The target is pyridoxal 5'-phosphate synthase from Galerucinae.

Target sequence: MLLGNKTFSSFIGYFSIKRLLTMEESSGLSFINLKDSISPFELVAEWFQEAAKFGITSHFFNLATCKKSGEVSNRSLLLHDFVNNSFRFITSEKSLKGHDMDENPNVAACFLLKYLNDEKSPVIRQIRCQGSVIKLPYEETAKYYEKDPLFSQIRSHICKQGEKVDWNELKVKHDELLKQVKSGLKLKMPEYQVGYEIHPRCFDFYHSIGSEIADRIIFEKSSDGSWSFHRVAT

Starting nanobody (VHH), numbered sequentially along the chain: QVQLQESGGGLVQPGGSLRLSCAASGSNLSISAVGWYRQAPGKQREPVAISIFATFISYAEPVKGRFTISRDNAQNKVYLQMNSLKPEDTAVYYCWLSFLYEEPSSWGQGTQVTVSS

Predicted complex (target, then binder):
């Protein structure tokens, strides 16, 4: 059992030093480095691209919508595209969110990016924005729809989102339509499947690493279309 | 399961050009992200170019201005145009694709690029 006095002492010392170095009580301040970027969209691109290095390549986001009454609801959606500094997604115009956006085009979106970096430290980033939505033309939206997965295409035809359903009736409709598609039917986008485009007017970037207090930067669009920013407390 | 096939590698002199392509089969879904990575002997795989949608494109510093990523969404193909090649660009080049609603693809076999006289 004797490992030598030096070896045994080194082993005990290593554990003691490691215990001190891995203190749960560590603290610090995270930092958002705004290199040469003066546009919030360049920061969005940088953060999406960094997350992609660590396997985060599908960008779900939470979308908050609001009735004129002030009643708010939210849900997670998949981002379909980013074009002309605007975020694009597809949903049913007949859904709760579709009705909300018809009465009140103001929306808020939150993208959550969570991963381990090269140093194995947890990174948590949020990209929040507020803006307004507009509808996309049918033909432009249909290009996205044609590339959607089969289950999403079928859902657009058999589900009236939010309505009460009988599961067995829905199963019959699903199985019947799936059979037709497997026999060669090409599904066409329903008129109530609508593409929306979010036009941001402000951004809120939140960044933390490990046990550090998050850093946070607000971008606001001026009336002349330029963007200004300032750091805020979390 | 999406299958990836990289191609277009080969032996080229310094200053030469190659165009790599990556074709996907087994999916007709929209491409959300594209990555080109490379691995030199004895080194870890490193990012070379990443495209999120068509508009968010990033290049590693050593290749900026020399390499260009592009895609043909109608054919589900992705390209890496490599100009002004240097010996330090010698590596196996890999692509990966991410489609909406799916996890990123597995790595393929890669394509060898060798830059020497």
């Amino acid at each position: 059992m004797l490992l030598g006095n030096k070896t045994f002492s080194s082993f005990i010392g290593y554990f003691s030093i490691k215990r001190l170095l891995t203190m749960e009580e560590s603290s610090g301040l995270s930092f958002i480095n705004l290199k040469d970027s003066i546009s919030p969209f360049e920061l969005v691109a940088e953060w999406f691209q960094e997350a992609a290095k660590f396997g985060i390549t599908s960008h779900f986001f939470n979308l908050a919508t609001c009735k004129k009454s002030g009643e708010v609801s939210n849900r997670s959606l998949l981002l379909h595209d980013f074009v002309n500094n605007s975020f694009r997604f597809i949903t049913s115009e007949k859904s709760l969110k579709g009705h909300d956006m018809d009465e009140n085009p103001n929306v808020a979106a939150c993208f959550l990016l969570k991963y381990l970096n090269d140093e194995k430290s947890p990174v948590i980033r949020q990209i929040r924005c507020q803006g307004s939505v507009i509808k996309l033309p049918y033909e432009e939206t249909a290009k996205y729809y044609e590339k959607d997965p089969l289950f999403s295409q079928i859902r657009s035809h058999i589900c009236k989102q939010g309505e009460k359903v009988d599961w067995n009736e829905l199963k019959v409709k699903h199985d019947e339509l799936l059979k037709q598609v497997k026999s060669g039917l090409k599904l066409k986008m329903p008129e109530y499947q609508v593409g929306y485009e979010i036009h941001p007017r402000c951004f809120d970037f939140y960044h933390s690493i490990g046990s550090e207090i998050a850093d946070r930067i607000i971008f606001e669009k001026s009336s002349d279309g330029s963007w200004s920013f300032h750091r805020v407390a979390t | 399961q999406v299958q990836l096939q990289e191609s277009g590698g080969g032996l080229v002199q310094p200053g030469g050009s190659l165009r790599l392509s990556c074709a996907a089969s087994g999916s007709n879904l929209s491409i959300s992200a594209v990555g080109w990575y490379r691995q030199a002997p004895g080194k870890q795989r490193e990012p070379v170019a990443i495209s999120i949608f068509a508009t968010f494109i990033s290049y590693a510093e050593p290749v900026k201005g020399r390499f260009t990523i592009s895609r043909d969404n109608a054919q589900n193909k992705v390209y890496l145009q490599m100009n002004s090649l240097k010996p330090e660009d010698t590596a196996v080049y890999y692509c990966w694709l991410s489609f909406l609603y799916e996890e990123p693809s597995s790595w393929g076999q890669g394509t060898q690029v060798t830059v020497s006289s």

Nothing here has been measured in a lab: the structures and all effects on binding are computed predictions.

## Mutant 1: S30W

S30W, in the nanobody's CDR1 loop, is predicted to strengthen binding. The starting design has no reliable placement on the target, whereas this mutant docks with W30 against target Y144 and K147. Tryptophan's broad ring plausibly offers the tyrosine and the lysine's carbon chain a surface that serine cannot. This mutant becomes the baseline.

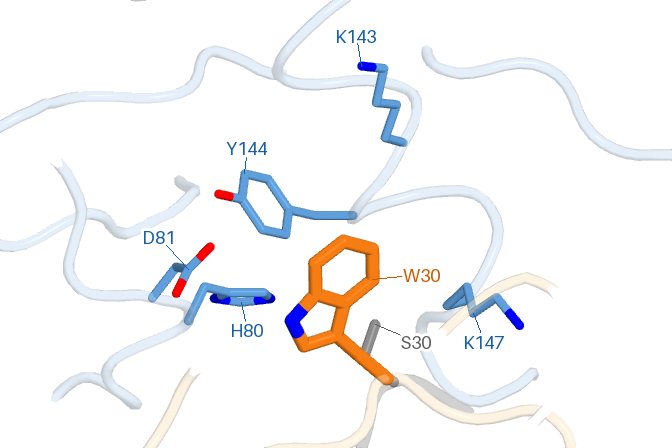
S30W, with the old side chain in gray, the new one in orange, and target residues including Y144 and K147 in blue. Dashes in these pictures mark polar contacts in a single prediction; the text counts only contacts that most of the models share.

## Mutant 2: L29S, W30S, F53G

With L29S, W30S and F53G together, the modelled interaction gets much weaker. In the baseline, binder L29 rests on target P149, and F53 in CDR2 lies along target L79, H80, D81 and F82. Shrinking both while removing the tryptophan strips away much nonpolar surface, which may be why no convincing complex forms.

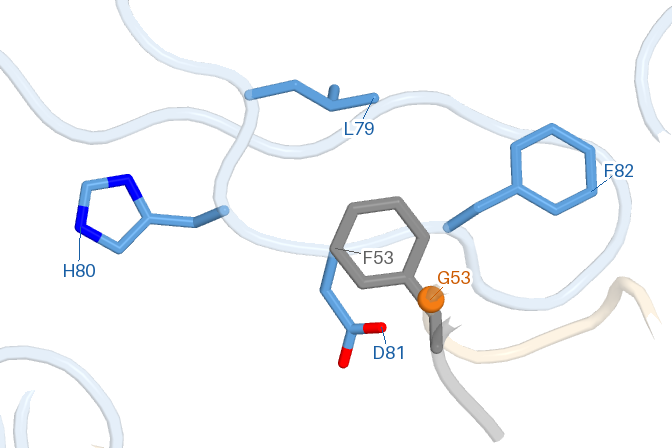
F53G, overlaid on the baseline pose beside target L79, H80, D81 and F82.

## Mutant 3: L29Y, F53I, E102K

Combining L29Y, F53I and E102K reduces predicted binding, and the docking becomes uncertain. The side chain facing target P149 grows, the ring along target L79 to F82 disappears, and a CDR3 residue that only grazes target S58 reverses its charge. Any of these could contribute.

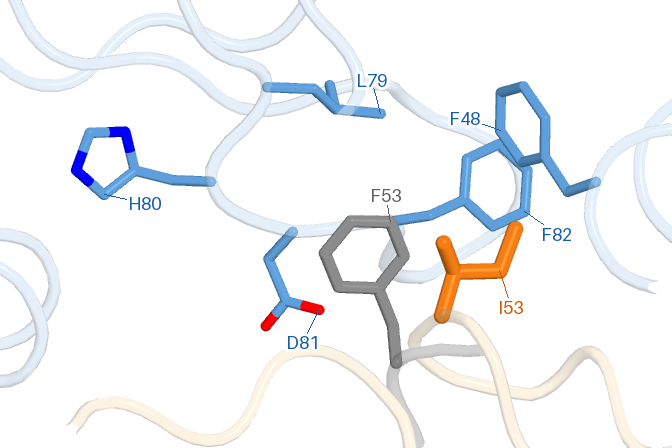
F53I, superimposed on the baseline pose near target F48 and L79 to F82.

## Mutant 4: I52M, F56K

The CDR2 pair I52M and F56K ranks far lower, with no dependable binding position. Baseline I52 touches target F48 and Q49, while binder F56 sits against target V44, A45, F48 and F82. A charged lysine probably suits that greasy patch poorly, although the more flexible methionine may also cost something.

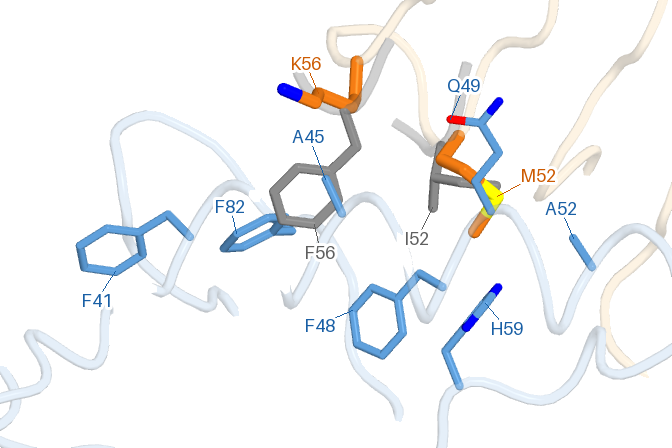
F56K and I52M, with target residues including A45, F48, Q49 and F82.

## Mutant 5: F53H, S58N, S106N

F53H, S58N and S106N are predicted to destabilize the complex greatly, leaving its geometry unresolved. Histidine keeps a ring at binder position 53, but a smaller, more polar one. Asparagine may disturb the hydrogen bond from binder S58 to target Q49. Binder S106 has no consistent contact to lose, making it a less obvious suspect.

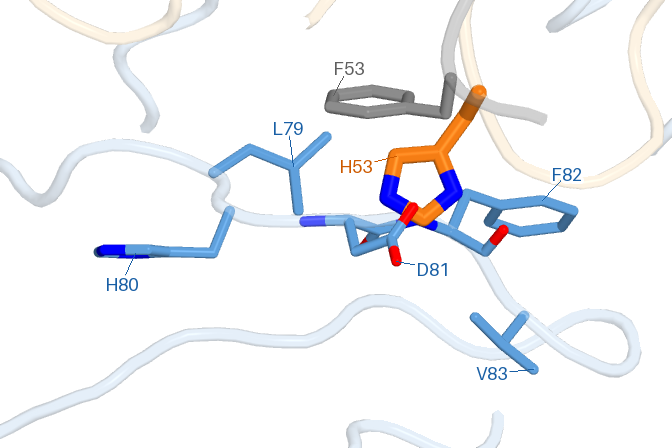
F53H, placed on the baseline pose alongside target L79 to V83.

## Mutant 6: A33S, F56L

The modelled interaction gets weaker with A33S and F56L. In the baseline, binder A33 leans on target T57, and binder F56 covers the patch around target A45 and F48. One substitution adds a hydroxyl and the other trims a hydrophobic side chain. The mutant has no trustworthy docked structure, and the contacts do not reveal which matters.

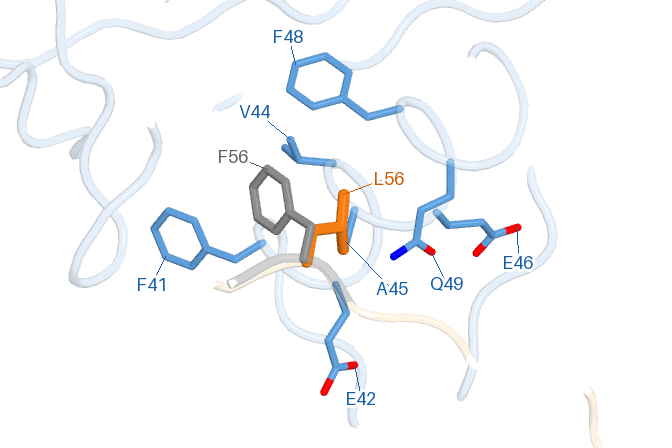
F56L, overlaid on the baseline pose near target V44, A45, F48 and Q49.

## Mutant 7: L29I, W30S

Pairing L29I with W30S sharply reduces predicted binding. The nanobody gives up the ring that meets target Y144 and K147, reshapes the side chain on target P149, and no longer settles into a clear position. Apart from a leucine swapped for its isomer, this is the starting sequence, which also fails to settle.

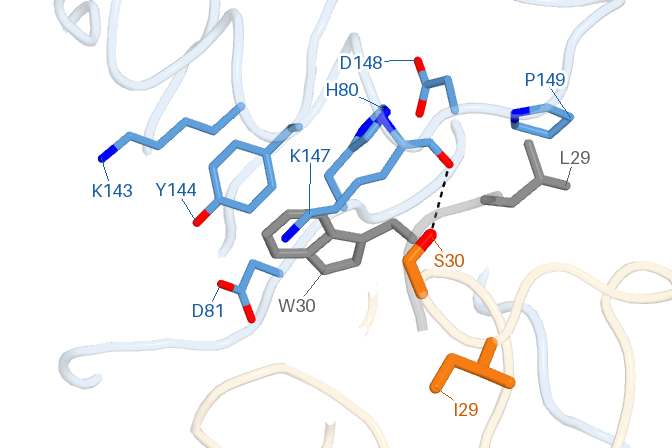
W30S and L29I, with target residues including Y144, K147 and P149.

## Mutant 8: L29P, F53I, S58K

The mutant carrying L29P, F53I and S58K ranks far lower and cannot be placed reliably. The replaced residues contact target P149, the L79 to F82 stretch and Q49, respectively. Proline restricts the backbone, isoleucine lacks a flat aromatic face, and lysine adds length and charge, so several contacts may suffer at once.

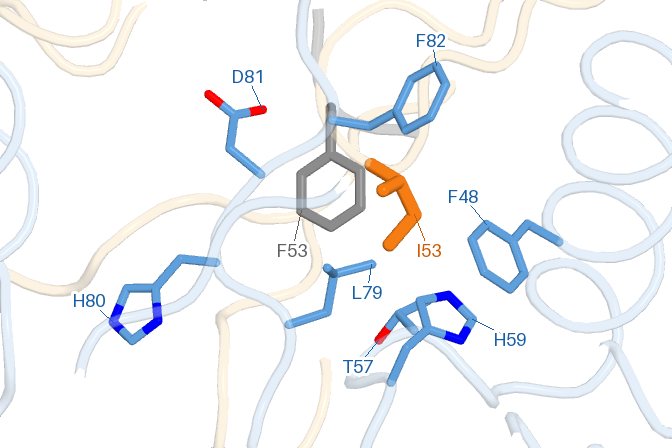
F53I, set on the baseline pose with target F48, H59 and L79 to F82.

## Mutant 9: S58H

On its own, S58H is predicted to weaken binding. Binder S58 sits against target Q49 and hydrogen bonds to it, whereas the histidine mutant has no well-defined fit. The bulkier ring may be unable to reproduce that close polar contact.

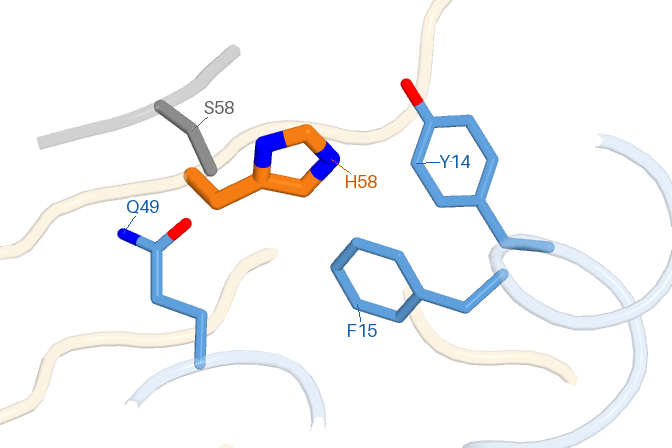
S58H, shown with target Y14, F15 and Q49.

## Mutant 10: I52W, A54G

I52W with A54G makes the modelled interaction much weaker, and no credible docking remains. Tryptophan may be too large for the place where binder I52 meets target F48 and Q49. Binder A54 only brushes target D81, but glycine could still matter by loosening CDR2.

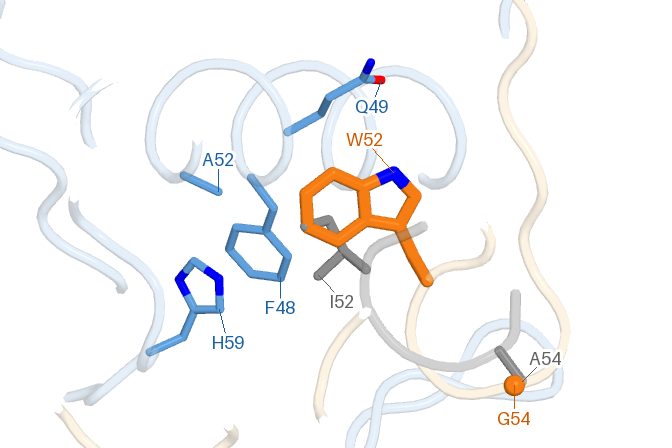
I52W and A54G, with target F48, Q49, A52 and H59.

## Mutant 11: L29S

Predicted binding is greatly reduced by L29S alone. Serine removes the nonpolar bulk that rests on target P149, and the nanobody's placement becomes uncertain. In this baseline, leucine probably helps through that contact, through supporting the shape of CDR1, or both.

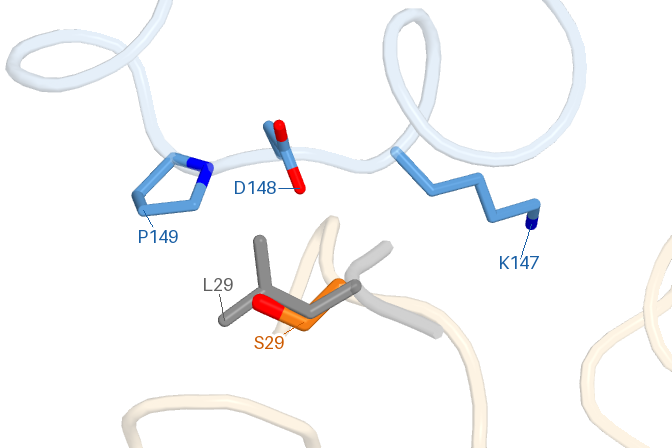
L29S, superimposed on the baseline pose beside target K147, D148 and P149.

## Mutant 12: S32H

The single substitution S32H ranks lower. Binder S32 hydrogen bonds to the backbone of target T57, and with histidine there is no clear bound arrangement. Reaching a backbone takes a close approach, which likely favors a small hydroxyl over a ring.

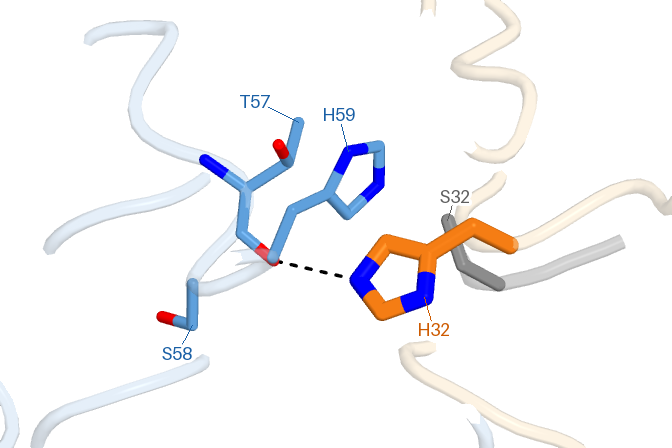
S32H, next to target T57, S58 and H59.

## Mutant 13: A54S, F56L

Together, A54S and F56L are predicted to strengthen binding greatly. Where alanine hardly reaches target D81, binder S54 hydrogen bonds to it through both backbone and side chain, a natural match for a carboxylate. Binder L56 lies against target A45 and Q49, giving up phenylalanine's contacts with V44, F48 and F82 but keeping its own backbone bond to Q49.

Elsewhere, binder Y37 gains a hydrogen bond to the backbone of target K53, and binder F53 trades target H80 for F48 and H59. Hydrogen bonds from binder N28 to target K147 and from binder T55 to the target F82 backbone disappear. Since F56L also appears in the lower-ranked mutant 6, S54 is a tempting explanation, but neither substitution is tested alone. Both join W30 in the new baseline.

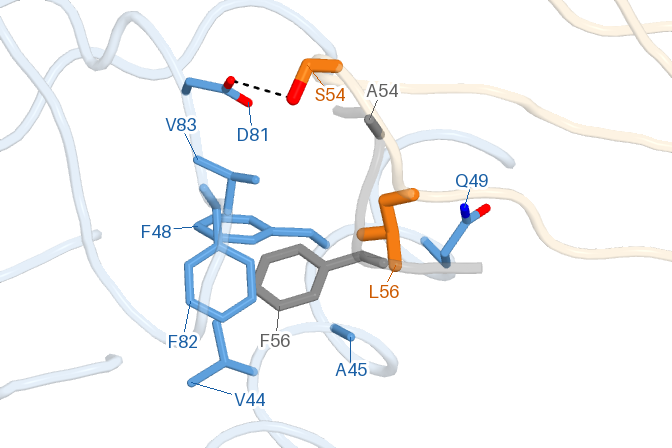
F56L and A54S, with target residues including A45, Q49, D81 and F82.

## Mutant 14: W30S, F53G

Against the new baseline, W30S plus F53G ranks far lower. The nanobody still docks, but in a shifted position, with S30 only skimming target K147. Binder F53 had contacted target F48, H59, L79, D81 and F82, and glycine keeps just a faint touch on the last two.

Binder S54 and T55 gain backbone hydrogen bonds with target F82, and binder I52 reaches target A45. Meanwhile, binder A33 loses target T57, and binder Y37 and P47 lose target K53. The gains apparently cannot make up for these losses and the missing rings.

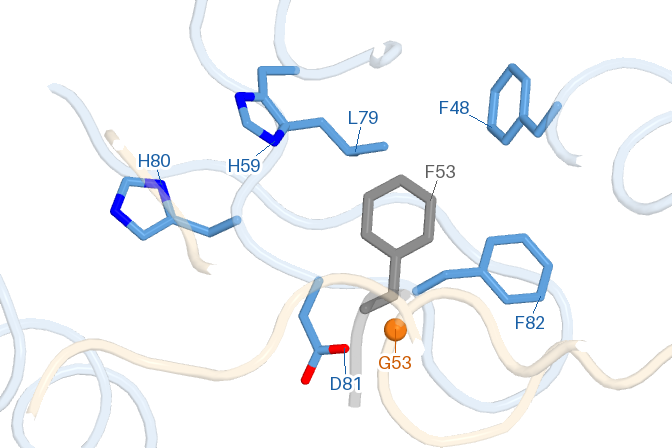
F53G, shown with target F48, H59 and L79 to F82.

## Mutant 15: I52H, F53R, E102T

I52H, F53R and E102T are predicted to destabilize the complex severely, and no reliable orientation emerges. Baseline I52 and F53 both touch target F48, so making one polar and the other charged probably spoils a shared hydrophobic contact. Binder E102 has only glancing contact with target T57 and S58.

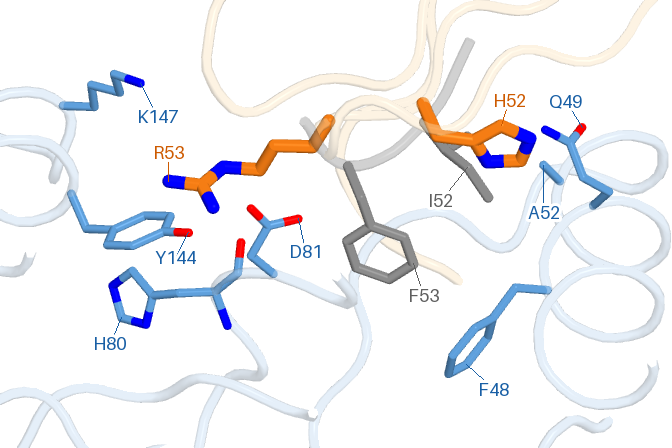
F53R and I52H, overlaid on the baseline pose near target F48, Q49, H80 and D81.

## Mutant 16: W30S, I57V, P104R

With W30S, I57V and P104R, predicted binding is improved. In place of tryptophan's contact with target K147, binder S30 hydrogen bonds to that residue's backbone and touches target P149. Binder V57 bonds through its backbone to target Q49, which isoleucine scarcely reached. Binder R104 finds no lasting partner, giving up proline's contacts with target G55 and T57, so the contacts suggest no benefit from it.

Binder S32 gains packing and a hydrogen bond with target T57, and binder I50 gains target A52 while losing its bond to Q49. Binder L29 leaves target P149, and binder I52 leaves target F48. No single substitution can take the credit, and all three are kept.

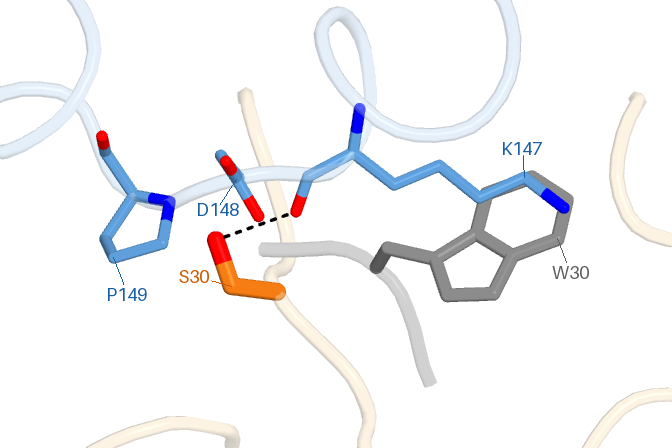
W30S, beside target K147, D148 and P149.

## The final design

Mutant 16 is the best design overall, ranking far higher than the start and forming a confidently predicted interface. Position 30 is serine again, so the net substitutions are A54S, F56L, I57V and P104R.

Final sequence: QVQLQESGGGLVQPGGSLRLSCAASGSNLSISAVGWYRQAPGKQREPVAISIFSTLVSYAEPVKGRFTISRDNAQNKVYLQMNSLKPEDTAVYYCWLSFLYEERSSWGQGTQVTVSS

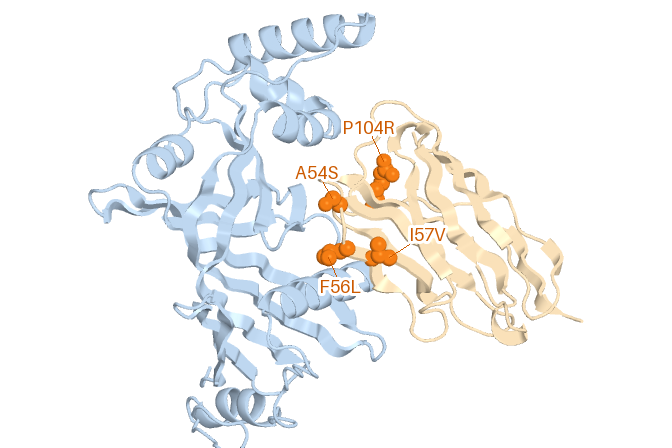
The whole final complex, with the target in pale blue, the binder in pale orange, and side chains that differ from the start as orange spheres.

## What this target wants

The predictions favor a hydrophobic center in CDR2. Binder F53 spreads its ring across target F48, H59 and L79 to F82, while binder L56 meets target A45, Q49 and F82. Binder I50 and I52 both rest on target A52. From CDR3, L100 and Y101 cover target L78, with the tyrosine also reaching target F60, P149, F151 and S152.

Around that center, the models favor small hydrogen-bonding side chains: binder S54 for target D81, and binder S32 and S98 for target T57. Target Q49 is met by the binder's V57 backbone and compact S58. Binder position 30 depends on context, since tryptophan helps the starting sequence but serine serves in the final one.

The clearest things to avoid, each tested alone on the S30W baseline, are serine at binder position 29 and histidine at 32 or 58. Every mutant that replaces binder I52 or F53 also ranks lower, as does the one with lysine at 56. Those changes always come with others, but the pattern in the predictions favors keeping these positions nonpolar, with phenylalanine at 53.